# Minibinder design review: a Bacillaceae head-tail adaptor protein

Target, a head-tail adaptor protein from Bacillaceae (possibly one domain of it): MNPSKYRNRIAIGSFENFRNPVTKIVQKKFSTFYECWSAVVEPTNWQSFKVAVERAEARIFFEIRYVEGIKPGMLVSFKDKHFEIEEVKPDFQYKRETVLQCKGVVINES

Starting binder, 69 residues: NWLTTLFYLLKKKNKKKIKKYIKKIIKKKKKKNIFIIKYLILQIYFKTKKKDKKFKKFLYRLYKYVKKK

A model of the two together, with the target as the first chain:
Amino acid sequence: MNPSKYRNRIAIGSFENFRNPVTKIVQKKFSTFYECWSAVVEPTNWQSFKVAVERAEARIFFEIRYVEGIKPGMLVSFKDKHFEIEEVKPDFQYKRETVLQCKGVVINES
Amino acid sequence: NWLTTLFYLLKKKNKKKIKKYIKKIIKKKKKKNIFIIKYLILQIYFKTKKKDKKFKKFLYRLYKYVKKK
Repeated sequence: MNPSKYRNRIAIGSFENFRNPVTKIVQKKFSTFYECWSAVVEPTNWQSFKVAVERAEARIFFEIRYVEGIKPGMLVSFKDKHFEIEEVKPDFQYKRETVLQCKGVVINES
Repeated sequence: NWLTTLFYLLKKKNKKKIKKYIKKIIKKKKKKNIFIIKYLILQIYFKTKKKDKKFKKFLYRLYKYVKKK
């Protein structure tokens, strides 16, 4: 095992509705549930992948140390982008790591 | 193209052929190929139905084996 592979900082959380008390406008604000180091498996050099993934949407995977409470629908904030968690690898009896399957999302955060 | 062959083997769920073929590709120790294999294994893992626990377990063990390389 290469323990140094967890070199990317991510935040896992969700957008919460926040009502501006002055304007009365509901705005979305990212609320962090958990921050951690992650290994990232992403399709950054896809020319050789084309045949393998032509029929599927591109996905990004985050591998982190085991943590409970992460559910589909939550977001991963990484490199100023938000990625929606589609699936979480089920808890294993040994609680070693968690793998998140995410799709790319561009969120208007303002 | 080794990607097409690997994808075909993964769809057939032939554990022995998948393991043999991945070991052959990894033996060449090209990091780009290892990265591609890791991504494909995870993609298939999440596409595999939850009821097929034996194959999902095989895929995840295979992923862990490949990432050590």

The site combines a largely hydrophobic patch (target Val41, Phe49, Phe61 and Val99) with charged residues, including Glu63, Lys89, Arg96 and Glu97. The binder meets it with its third and fourth helices. All structures and outcomes here are computed predictions, untested by experiment.

Each trial modifies the current lead, initially the starting binder, and is compared with it.

## Trial 1: K47L

Incorporating K47L is predicted to reduce affinity. Binder Lys47, in helix 3, only grazes target Ala56, yet with leucine the binder cannot be placed reliably. So light a contact does not explain the loss, and lysine stays.

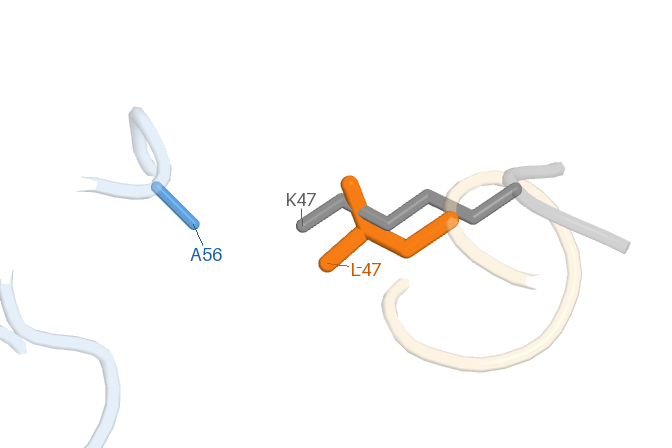
K47L near target Ala56, with the old side chain gray, the new one orange and target residues blue. Here and below, any dashes link polar atoms that lie close in one sampled model; the discussion ignores those that don't recur across predictions.

## Trial 2: F46M

Once F46M is made, the binder is expected to grip more loosely. Binder Phe46, in helix 3, lies against target Phe61, Glu87, Lys89, Val99 and Gln101. Methionine leaves the pose uncertain, perhaps because a flexible chain covers this surface less well than a flat ring. Phe46 stays.

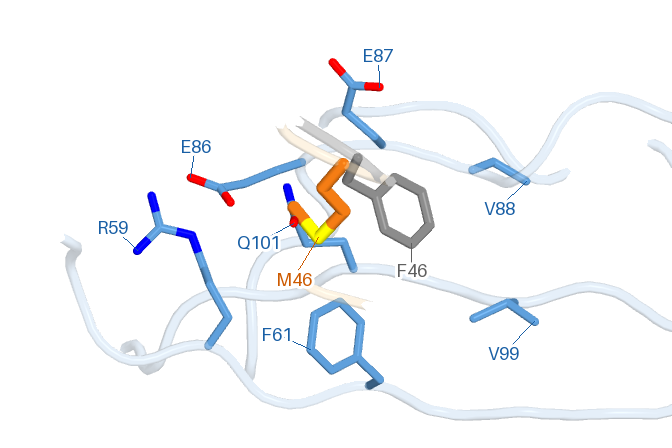
F46M, laid onto the earlier design's pose, near target Phe61, Glu87, Val99 and Gln101.

## Trial 3: Y60R + Y63F

With Y60R + Y63F, predicted binding goes down. In helix 4, binder Tyr60 rests on target Lys89, Glu97 and Val99 and hydrogen-bonds to Glu97, while binder Tyr63 hydrogen-bonds to target Glu63. The variant has no dependable pose and is dropped. Losing the first ring or either hydroxyl could be responsible.

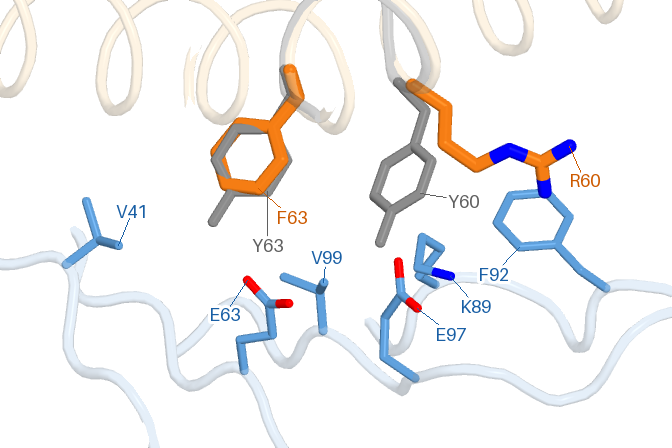
Y60R + Y63F, laid onto the earlier design's pose, near target Glu63, Lys89, Glu97 and Val99.

## Trial 4: Y39F + Q43M

The Y39F + Q43M variant is modelled to bind less tightly than the current lead. Binder Tyr39, in helix 3, contacts target Val41, Pro43, Trp46, Arg59 and Phe61 and hydrogen-bonds to the Arg59 backbone. Binder Gln43 brushes target Val53 and Phe61. Both mutations remove polar groups, and the pose becomes uncertain. Neither can be blamed alone, and neither is kept.

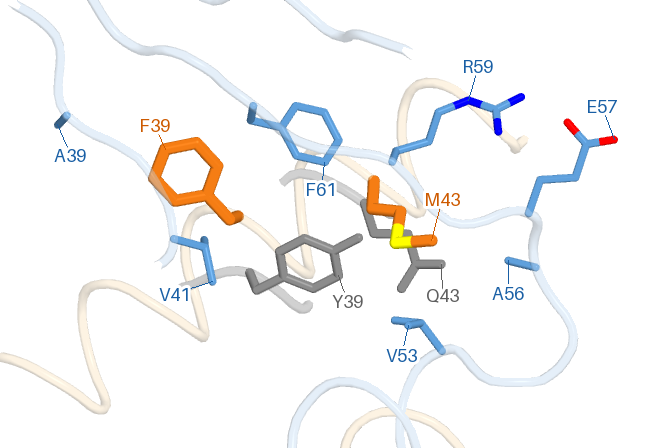
Y39F + Q43M near target Val41, Val53, Arg59 and Phe61.

## Trial 5: Y39M + Y60F

As long as Y39M + Y60F is included, the binder is expected to underperform the current lead. The new side chains lack the hydroxyls that can bond to the target's Arg59 backbone and Glu97, which may be why no reliable pose emerges. Both tyrosines stay.

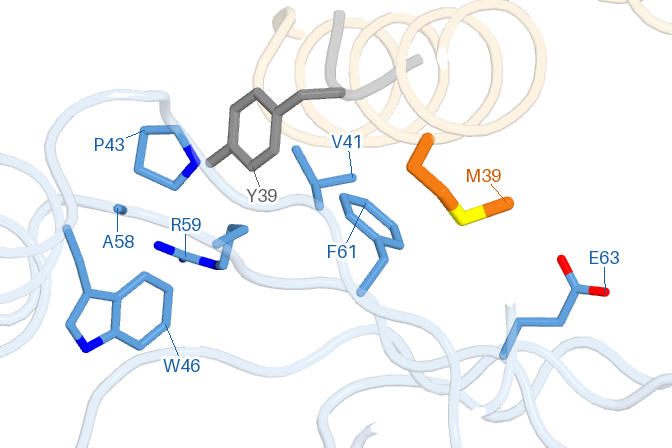
Y39M near target Val41, Pro43, Trp46, Arg59 and Phe61.

## Trial 6: K64R + K68D

Incorporating K64R + K68D is predicted to boost affinity greatly. In helix 4, binder Lys64 sits near the like charge of target Arg96. Arginine remains near that charge but now lies against Arg96 and forms a salt bridge with target Glu97. Binder position 68 merely trades a glancing contact with target Met1 for one with Lys5, and binder Tyr39 leaves target Trp46.

Arginine's long reach and flat guanidinium group plausibly supply the gain, though the mutations are not separated. Both enter the current lead.

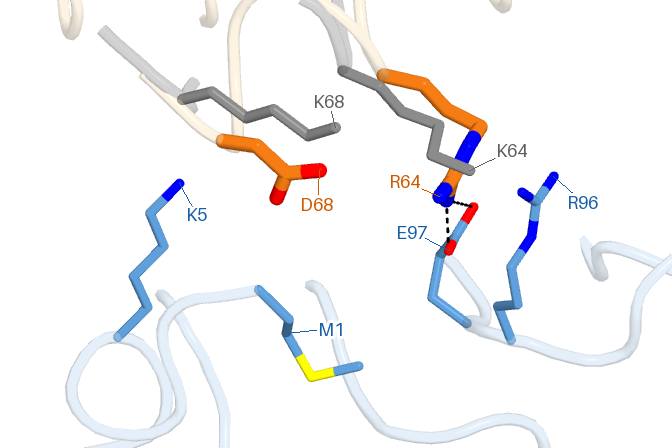
K64R + K68D near target Met1, Lys5, Arg96 and Glu97.

## Trial 7: Y39H

Once Y39H is made, the binder is expected to grip far more loosely. Binder Tyr39 now spans target Val41, Glu42, Pro43 and Phe61, still bonded to the Arg59 backbone. Histidine gives no trustworthy pose; it may be too short to keep those contacts without forming alternatives. Tyr39 stays.

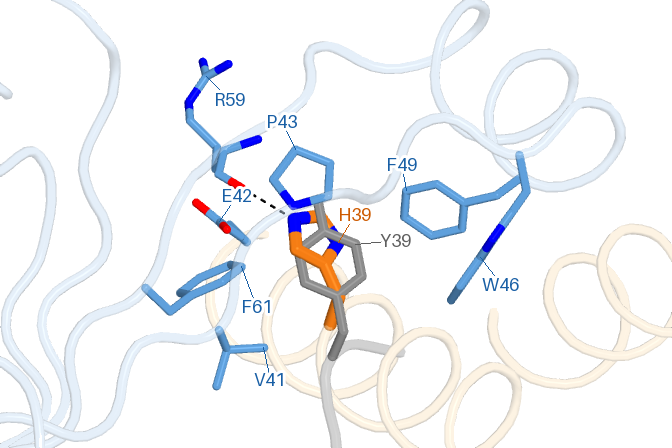
Y39H near target Val41, Glu42, Pro43, Arg59 and Phe61.

## Trial 8: Y39F + K67F

With Y39F + K67F, predicted binding falls sharply. Binder Lys67, in helix 4, forms salt bridges with target Glu63 and Glu97 and a backbone hydrogen bond to Lys5. Phenylalanines can supply neither those bridges nor the hydroxyl of binder Tyr39, and the pose becomes unreliable. Either loss may matter, and the pair is dropped.

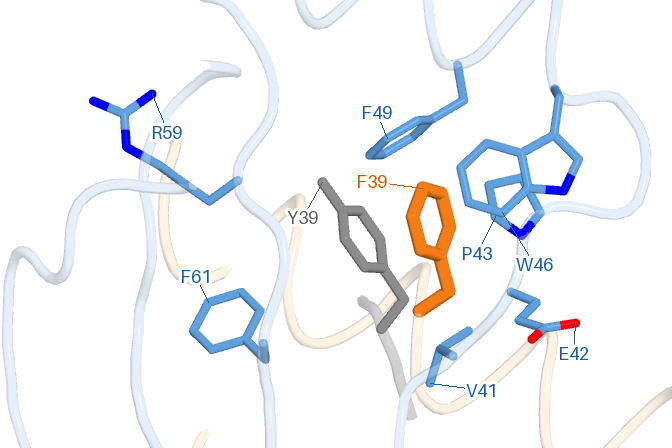
Y39F near target Val41, Pro43, Arg59 and Phe61.

## Trial 9: F35N

The F35N variant is modelled to bind more tightly than the current lead. Binder Phe35, in helix 3, starts out against target Val41 and Glu42 but by now has no persistent contact. Asparagine just reaches Val41, and binder Lys38 settles against it too. A small polar residue may suit this edge better than an idle hydrophobic ring. F35N is carried forward.

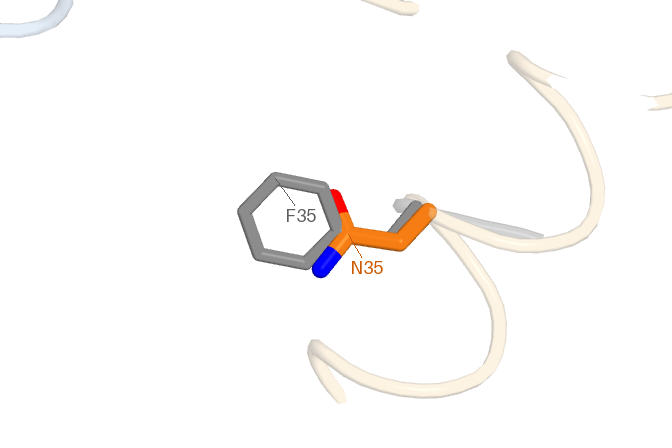
F35N, with no target residue close enough to be drawn.

## Trial 10: K30N + K67R

As long as K30N + K67R is included, the binder is expected to outbind the current lead. Binder position 30, in a loop, has no lasting target contact before or after. Binder Arg67 keeps the salt bridges to target Glu63 and Glu97 and lies against target Lys5 despite their like charges, giving up close packing with Glu63.

Elsewhere, binder Leu3 in helix 1 gains target Phe49, Ala52 and Val53, while binder Lys38 loses Val41. The added hydrophobic contact may help, but neither mutation can be credited alone. Both are kept.

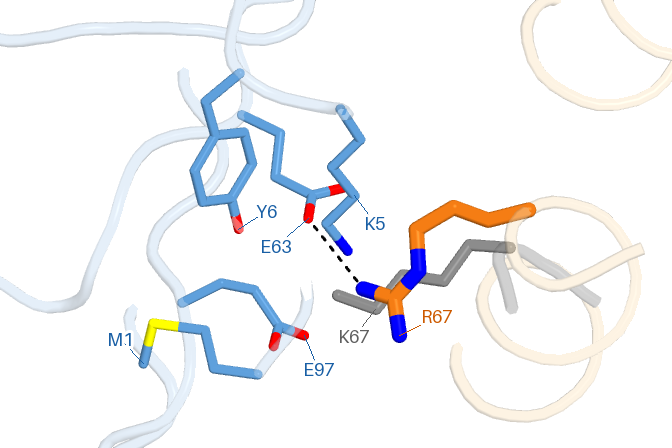
K67R near target Lys5, Glu63 and Glu97.

## Trial 11: I44T + K56L

Incorporating I44T + K56L is predicted to reduce affinity. Neither binder residue, in helices 3 and 4 respectively, holds the target beforehand, and only Leu56 grazes it afterward, at Lys89. Binder Tyr63 gains packing with target Glu63, but Leu3 loses target Ala52 and Val53, and Thr4 loses its hydrogen bond to the Ala52 backbone. The effect may be indirect, through a shift of helix 1. The pair is dropped.

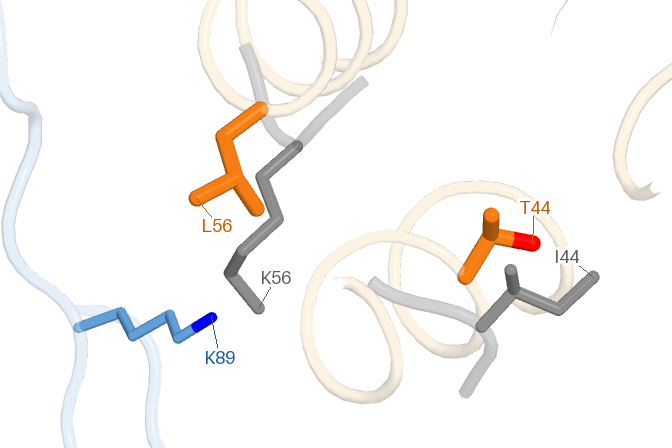
I44T + K56L, with target Lys89 drawn.

## Trial 12: K32N + R64K

Once K32N + R64K is made, the binder is expected to grip far more loosely. Binder Arg64 now forms salt bridges with target Asp91 and Glu97, whereas lysine only skims Glu97. Binder position 32 loses a faint contact with target Thr44, and helix 1 again slips from target Ala52 and Val53. Together with trial 6, this suggests that positive charge alone is insufficient at position 64, although both trials involve a second mutation. Neither change is kept.

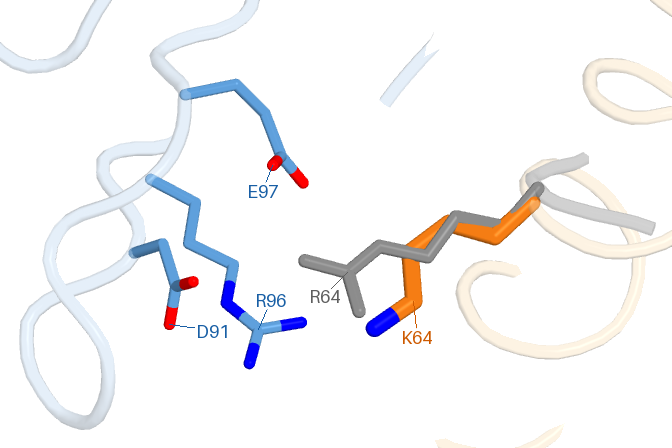
R64K near target Asp91, Arg96 and Glu97.

## Trial 13: T4A + Y39D

With T4A + Y39D, predicted binding stays about level. Binder Ala4 gives up the hydrogen bond to target Ala52 and only brushes Val51. Binder Asp39 abandons tyrosine's contacts, instead hydrogen-bonding to target Thr44, including its backbone, and touching Trp46.

Binder Leu3 moves from target Ala52 and Val53 to Trp46 and Val51, Ile36 gains target Thr44, and Leu40 loses target Phe49. The new contacts apparently offset the lost ones, so tyrosine is not the only option at position 39. The current lead is unchanged.

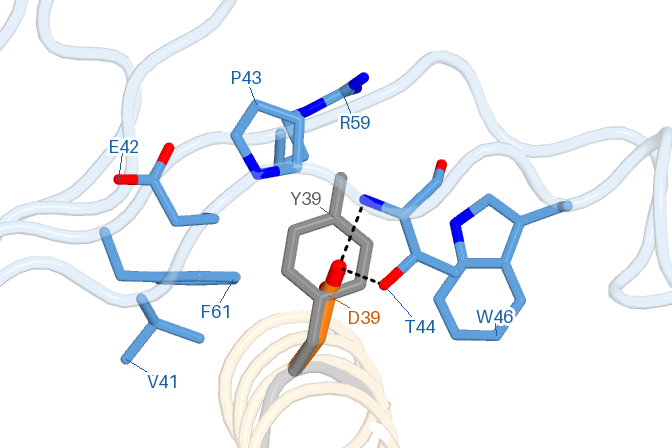
Y39D near target Pro43, Thr44, Trp46 and Arg59.

## Trial 14: Y39M + R64Y

The Y39M + R64Y variant is modelled to bind far less tightly than the current lead, with no convincing pose. Methionine cannot make binder Tyr39's hydrogen bond to target Arg59, and tyrosine cannot make binder Arg64's salt bridges to target Asp91 and Glu97. Either could account for the loss, and both are dropped.

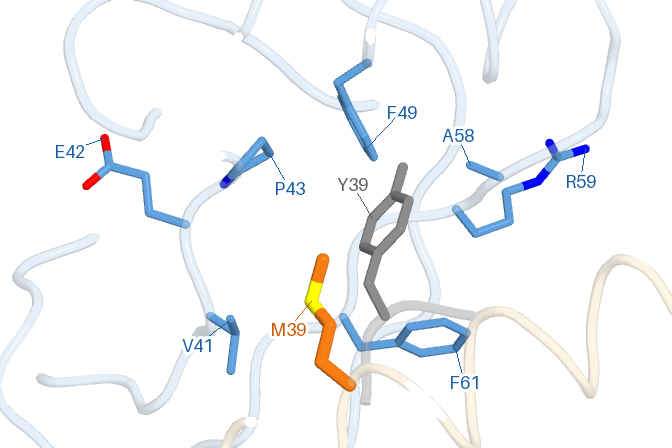
Y39M near target Val41, Pro43, Phe49, Arg59 and Phe61.

## Trial 15: F7I

As long as F7I is included, the binder is expected to underperform the current lead. Binder Phe7, in helix 1, covers target Val53 and Glu54, while isoleucine sits on Ala52 and Val53. Binder Tyr39 gains target Trp46, but Leu3 loses target Val53, Thr4 its bond to Ala52, and Ile36 its contact with Phe49. The larger ring seems to seat helix 1 better, and it stays.

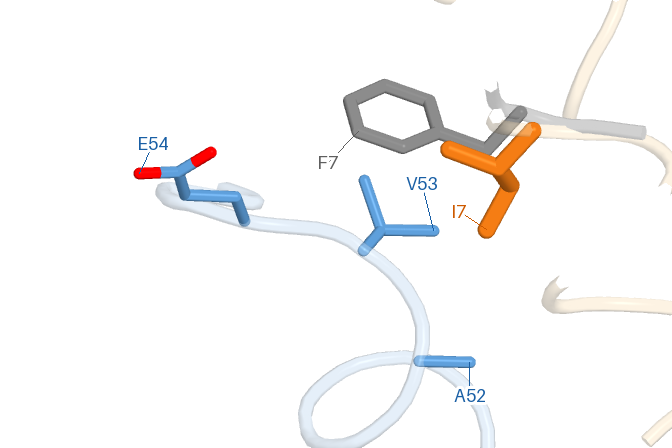
F7I near target Ala52, Val53 and Glu54.

## Trial 16: R61N

Incorporating R61N is predicted to leave affinity essentially unaltered. Binder position 61, in helix 4, makes no sustained target contact with either side chain, consistent with its tolerance. The mutation is not adopted.

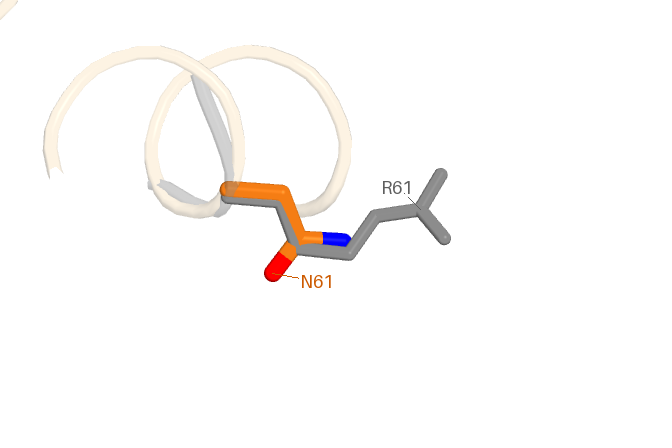
R61N, with no target residue close enough to be drawn.

## The final design

The best design comes from trial 10 and carries K30N + F35N + K64R + K67R + K68D. It is predicted to bind far better than the starting binder, with a confidently modelled interface.

Final sequence: NWLTTLFYLLKKKNKKKIKKYIKKIIKKKNKKNINIIKYLILQIYFKTKKKDKKFKKFLYRLYRYVRDK

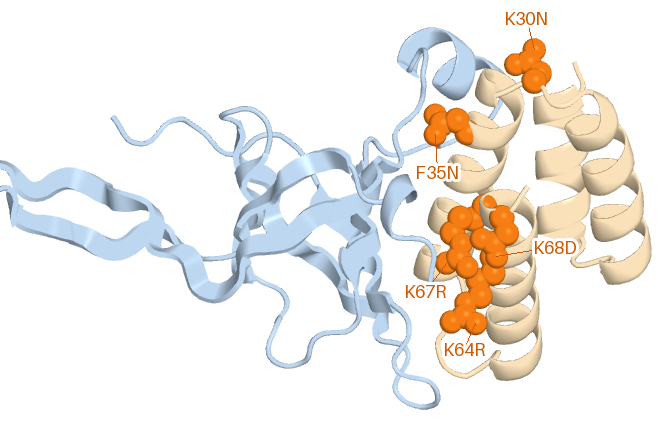
The final complex, with the target pale blue, the binder pale orange and side chains that differ from the start as orange spheres.

## What this target wants

The predictions favor a hydrophobic center on helix 3, with binder Leu42 and aromatic Phe46 over target Phe61 and Val99, and Ile36 and Leu40 against Phe49. Position 39 seems to need hydrogen bonds that fit: tyrosine reaches the target's Arg59 backbone, while aspartate, tested only with T4A, finds Thr44. In the final model, binder Asn35, Gln43 and Lys47 also bond to the target backbone, at Glu42, Glu57 and Arg55 respectively.

On helix 4, the predictions favor tyrosines at 60 and 63 and arginines at 64 and 67, together engaging target Glu63, Asp91 and Glu97, though this evidence comes from paired mutations. On helix 1, they favor Leu3 and a large ring at 7 against the target loop around Val53.

They argue against histidine at 39, methionine at 46, leucine at 47, isoleucine at 7 and an unused aromatic ring at 35. Variants with phenylalanine or methionine at 39, or without the helix 4 salt bridges, also fare worse, always alongside a second mutation.